# Fitting an antibody to a FAS1-like dehydratase domain

How does an antibody grip a surface where charged arginine and glutamate side chains mingle with aromatic rings and exposed backbone? Polar groups need partners to replace the water they lose, while nonpolar ones need a close fit. That is the problem posed by this FAS1-like dehydratase domain-containing protein from Actinomycetes. All structures and binding effects here are computed, not observed.

Target: MSAPTSDVTGLGMTFGTFDEGRAWIGHRSEPRRAWFPIDRSMVLYYCSLVEDANPRYWEGEDCPPGLLMSLGFAPQWVPEYLARADMMFALSVPLPGHHIINASTTTEFERRPRVGDHVSIVEEVDSISEPKTTRVGTGVFITTVSTFSDQHGEVIGRNTNVLFRYDTADSEGAS

Starting antibody Fv: VH: EVQLLESGGGLVQPGGSLRLSCAASGFTFSSYKMNWVRQAPGKGLEWVSSINYDGDFIYYADSVKGRFTISRDNSKNTLYLQMNSLRAEDTAVYYCAGSTRYGYMDVWGQGTTVTVSS VL: DIQMTQSPSSLSASVGDRVTITCRSSQRVSTNLNWYQQKPGKAPKLLIFVAKTLQSGVPSRFRGSGSETDFTLTISGLQPEDSATYYCQQHYDGPYTFGGGTKVEIK

Numbering is sequential along each chain, and antibody residues are marked heavy or light. Each candidate is compared with the baseline, the best design so far.

## The CDR-L3 and CDR-H2 flanks

Q: Light Asp93 forms a salt bridge with target Arg28. Is D93N good or bad for binding?

A: Neither, by prediction, so the baseline stays. Asparagine hydrogen-bonds to the same arginine, suggesting that the charge is dispensable.

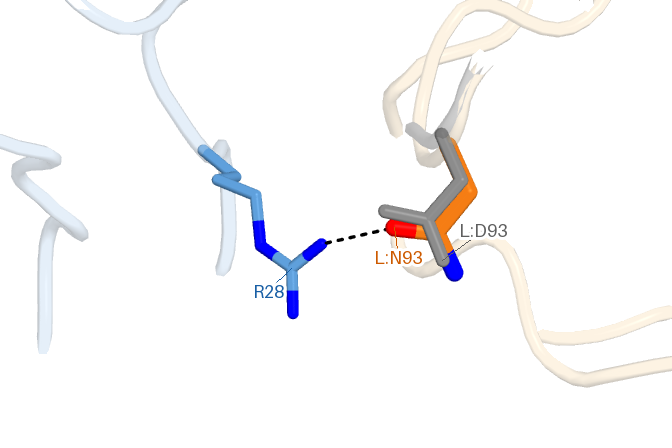
Light D93N beside target Arg28, with the old side chain gray, the new one orange and target residues blue. Here and below, any dashes link polar atoms that lie close in one sampled model; only those that persist from model to model count as bonds in the text.

Q: Heavy Phe57 lies against target Pro31, Arg32, Arg33 and Ser120. Does F57Y improve on the baseline?

A: No, predicted binding declines. Tyrosine keeps only Arg33 and Ser120, and heavy Asn52 loses its hydrogen bond to the target Pro31 backbone. The added hydroxyl may push the ring out of place.

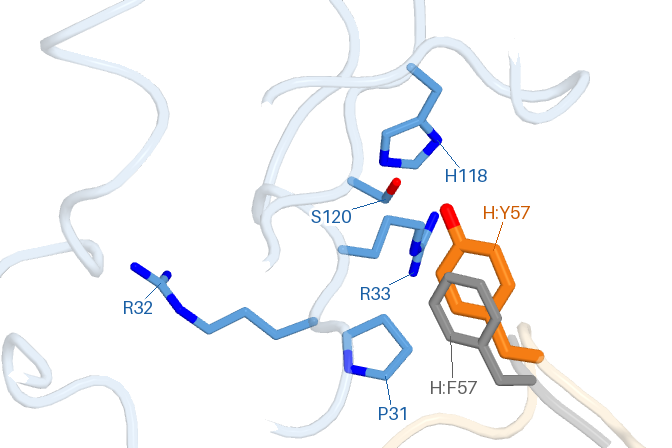
Heavy F57Y among target Pro31, Arg32, Arg33 and Ser120.

## CDR-H3 and the surrounding loops

Q: Heavy Arg101 hydrogen-bonds to the backbone of target Glu30, Ala85 and Met87 and pairs with Glu123, but sits near the positive Arg32. Does R101P sacrifice binding strength?

A: No, modelled strength improves, and this becomes the baseline. Proline gives up those polar bonds and rests against target Ala85 and Met87, while heavy Tyr102 also reaches Met87. Relief from charge repulsion and a stiffer loop may outweigh the losses.

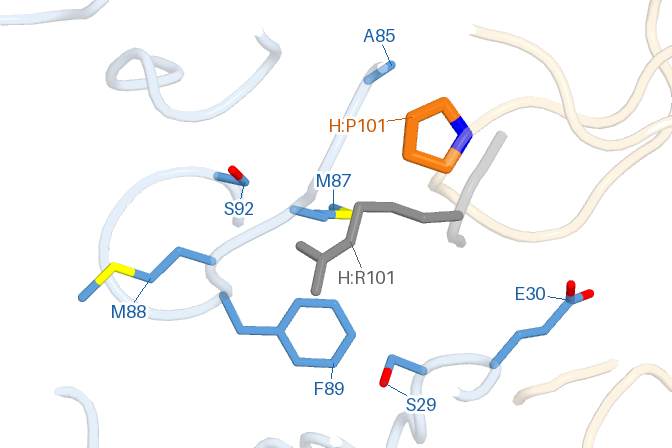
Heavy R101P near target Glu30, Ala85 and Met87.

Q: Heavy Phe57 covers the target's Pro31 patch. Light Arg28 pairs with target Glu124, light Asn32 hydrogen-bonds to target His27 and Arg28, and light Tyr96 touches target Glu30. Does heavy F57I with light R28L, N32R and Y96H bring stronger binding?

A: No, predicted binding weakens greatly, and the candidate is dropped. No reliable binding arrangement emerges, so there are no new contacts to interpret and no single replacement to blame.

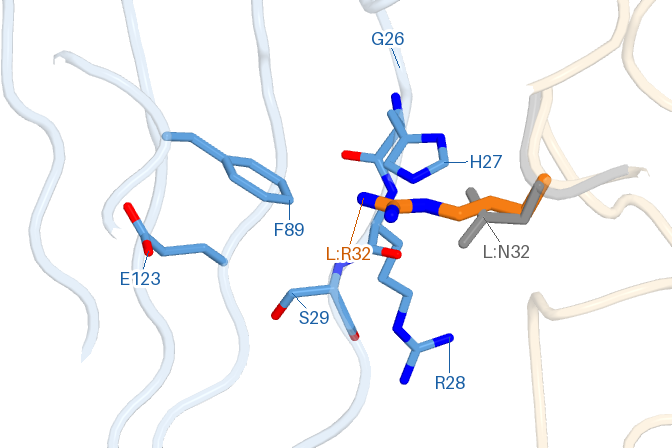
Light N32R, laid onto the earlier design's pose, near target His27 and Arg28.

Q: Light Thr31 hydrogen-bonds to target His27. Is T31V expected to enhance or reduce affinity?

A: It is expected to enhance it, and joins the baseline. Valine nestles against target Gly26 and His27. Light Phe49 and Thr53 now engage target Trp24, and light Lys52 meets Ala23. Trading a hydroxyl for a methyl seems to settle the light chain against this partly aromatic patch.

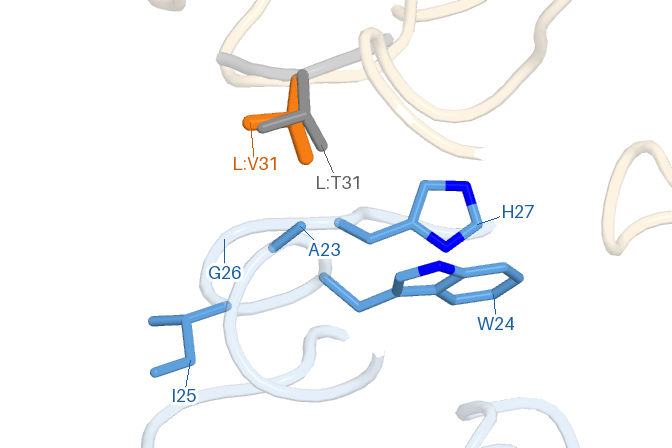
Light T31V beside target Trp24, Gly26 and His27.

## Aromatic rings and backbone contacts

Q: Consider light Y92H, which replaces a ring resting on target Arg28. Does it raise, lower or preserve binding?

A: It lowers predicted binding, so tyrosine stays. Histidine keeps the contact and adds hydrogen bonds to Arg28, while heavy Ser30 and Ser31 lose some to the target backbone. These mixed changes do not clearly explain the decline.

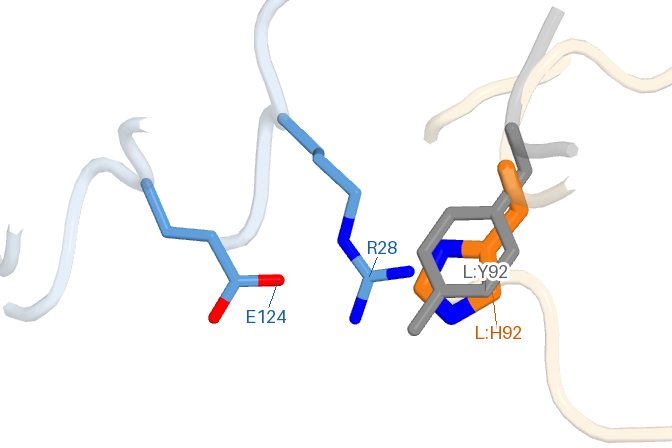
Light Y92H near target Arg28 and Glu124.

Q: Heavy Phe57 still spans target Pro31, Arg32, Arg33 and Ser120. Is F57L good or bad for binding?

A: Neither, in the model, and phenylalanine stays. Leucine holds Pro31 and Arg32, the contacts that tyrosine loses, and releases the others. Nonpolar cover there may matter more than aromaticity.

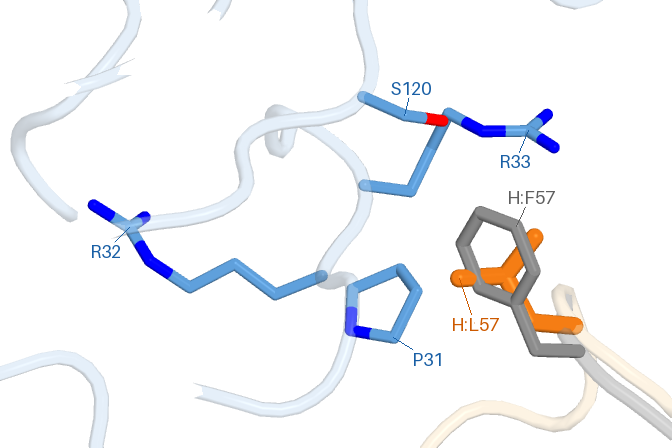
Heavy F57L among target Pro31, Arg32, Arg33 and Ser120.

Q: Heavy Ser30 touches target Leu82 and hydrogen-bonds to the backbone of Glu80, Tyr81 and Ala83. Does S30G bind better than the baseline?

A: No, computed binding is on a par, and serine is kept. Glycine only grazes target Ala83 and Arg84, so the serine's bonds apparently offer little advantage over bonds to water.

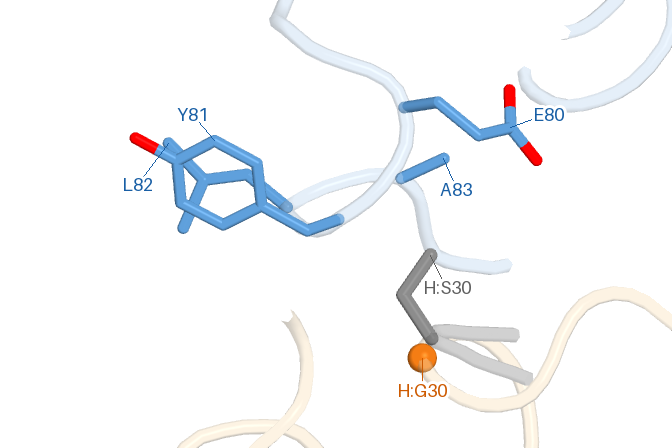
Heavy S30G beside target Glu80, Tyr81, Leu82 and Ala83.

## Around target Trp24 and Arg84

Q: Heavy Tyr53 contacts target Arg84 and Ala85, heavy Asp56 touches target Arg33, and heavy Tyr102 meets target Leu11, Phe89 and Ser92. Light Ser30 bonds to the target Gly26 backbone. Does heavy Y53D, D56S and Y102L with light S30T sacrifice binding strength?

A: No, predicted strength improves, and all four enter the baseline. Heavy Leu102 fits among target Trp24, His27, Met87 and Ser92. Heavy Asp53 and Ser56 stay against Arg84 and Arg33, respectively, and light Thr30 adds packing to its Gly26 bond. Nonpolar fit and a negative charge near Arg84 could both help, but the credit cannot be divided.

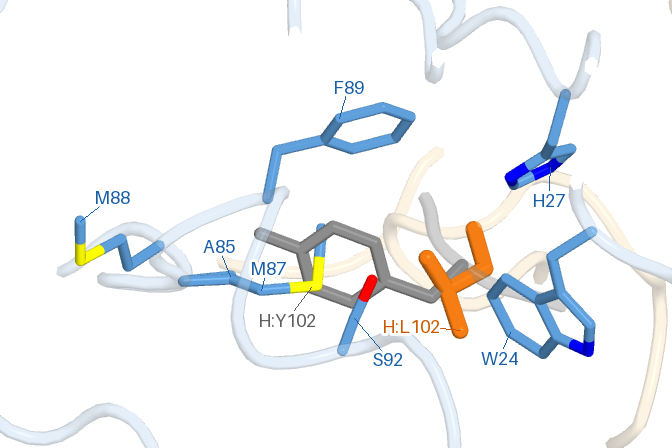
Heavy Y102L among target Trp24, His27, Met87, Phe89 and Ser92.

Q: Heavy Asp54 pairs with target Arg84, heavy Tyr59 brushes target Pro31, heavy Leu102 fills the patch by target Trp24, and light Tyr96 touches target Glu30. Does heavy D54Y, Y59P and L102S with light Y96N bring stronger binding?

A: No, modelled binding weakens, and the baseline stands. Heavy Tyr54 trades the salt bridge for contacts with target Trp35, Leu82 and Arg84. Heavy Ser102 offers only a backbone hydrogen bond to target His27, and heavy Pro59 and light Asn96 make no lasting contact. Lost charge pairing and nonpolar packing are plausible causes, though neither is isolated.

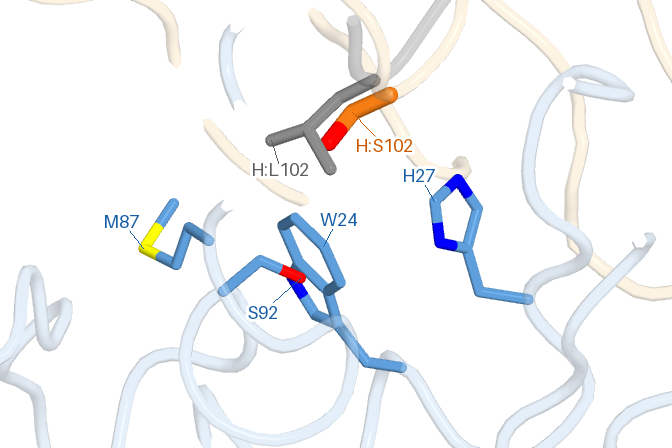
Heavy L102S near target Trp24, His27, Met87 and Ser92.

## The light chain at target Arg28

Q: Light Asp93 still pairs with target Arg28. Is D93E expected to enhance or reduce affinity?

A: It is expected to do neither, so aspartate stays. The longer glutamate finds no stable target partner. Like D93N, this suggests that the salt bridge contributes little.

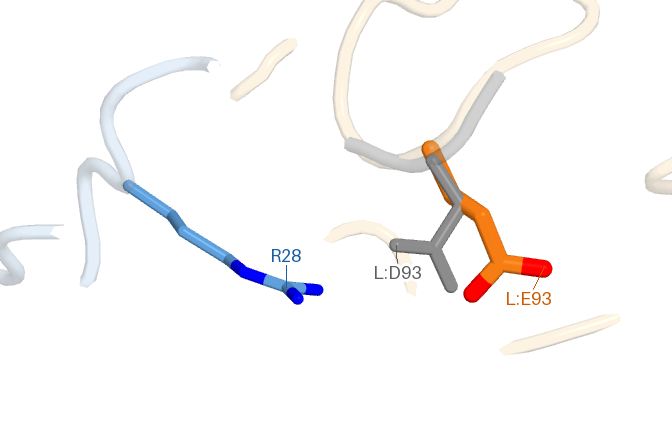
Light D93E near target Arg28.

Q: Consider light N32F, which replaces a residue that touches target Arg28 and hydrogen-bonds to its backbone. Does it raise, lower or preserve binding?

A: It lowers computed binding and is set aside. Phenylalanine lands on target Trp24 and His27, and the antibody shifts. Heavy Leu102 loses target His27 and Ser92, and light Thr30 loses its Gly26 bond. The ring probably crowds a spot suited to a small polar group.

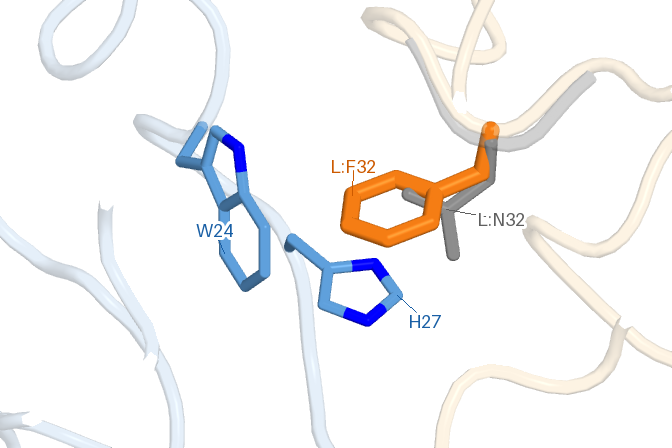
Light N32F near target Trp24 and His27, with the old binder laid onto the new pose.

## The heavy loops and the rim

Q: Heavy Thr100 has no consistent target contact. Is T100G good or bad for binding?

A: Neither, by prediction, and threonine remains. Glycine also makes no lasting contact, which may explain the indifference.

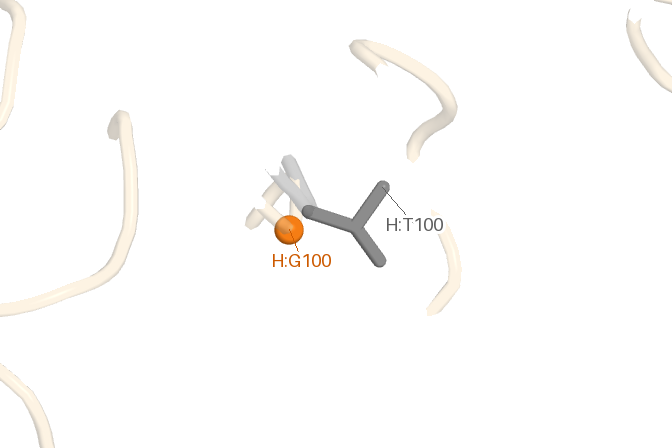
Heavy T100G, with no target residue close enough to draw.

Q: Heavy Gly103 just brushes target Glu30. Does G103N improve on the baseline?

A: No, predicted binding is about level, so glycine stays. Asparagine finds no steady target partner and seems to be merely tolerated.

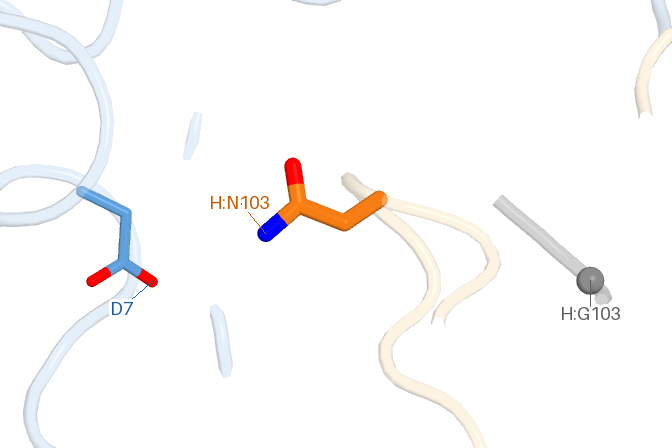
Heavy G103N and target Asp7, with the old binder laid onto the new pose.

Q: Heavy Ser31 lies along target Ala83 to Ala85, heavy Ser56 touches target Arg33, heavy Leu102 sits by target Trp24, and light Tyr96 meets target Glu30. Does heavy S31R, S56R and L102G with light Y96W sacrifice binding strength?

A: Yes, predicted strength falls sharply, and the candidate is discarded. Heavy Arg31 reaches target Thr9, Leu11 and Arg84, while heavy Arg56 puts positive charge beside target Arg33. Heavy Gly102 scarcely meets target His27, and light Trp96 has no stable contact. Repulsion and an emptied patch may both contribute.

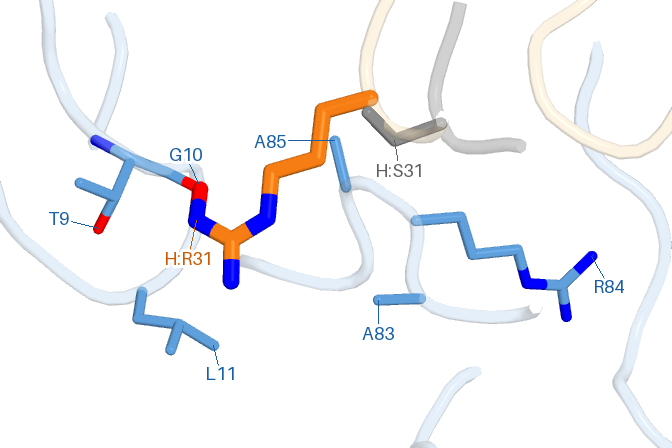
Heavy S31R near target Thr9, Leu11, Arg84 and Ala85.

## What this target wants

The best design carries heavy Y53D, D56S, R101P and Y102L with light S30T and T31V. It is predicted to bind far better than the start, with a confidently modelled interface.

Final design: VH: EVQLLESGGGLVQPGGSLRLSCAASGFTFSSYKMNWVRQAPGKGLEWVSSINDDGSFIYYADSVKGRFTISRDNSKNTLYLQMNSLRAEDTAVYYCAGSTPLGYMDVWGQGTTVTVSS VL: DIQMTQSPSSLSASVGDRVTITCRSSQRVTVNLNWYQQKPGKAPKLLIFVAKTLQSGVPSRFRGSGSETDFTLTISGLQPEDSATYYCQQHYDGPYTFGGGTKVEIK

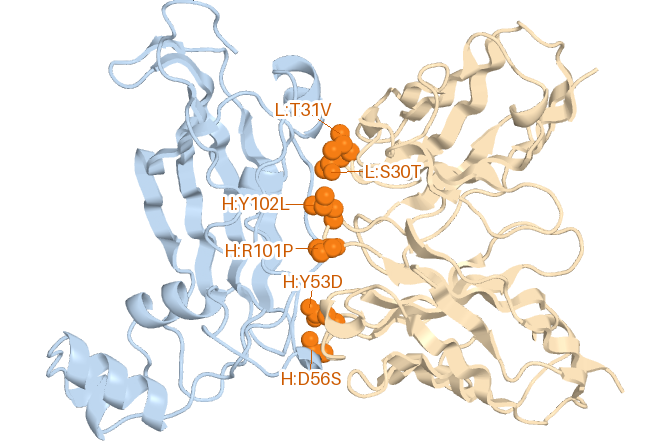
The final complex, with the target pale blue, the binder pale orange and side chains that differ from the start shown as orange spheres.

The predictions favor compact nonpolar side chains at heavy 101, against target Ala85 and Met87, and at light 31, against target Trp24 and His27. Leucine at heavy 102 appears to complement them, although it is never tested alone. Heavy 57 suits phenylalanine or leucine over target Pro31 and Arg32.

Around these, the favored design keeps light Asn32 and Tyr92 on target Arg28, heavy Lys33 on target Glu30, and heavy Asp53 and Asp54 by target Arg84. Heavy 30, 100 and 103 and light 93 tolerate the replacements tried.

The predictions argue against tyrosine at heavy 57, histidine at light 92 and a bulky ring at light 32. More tentatively, they discourage shrinking heavy 102 or placing positive charge beside the target's arginines.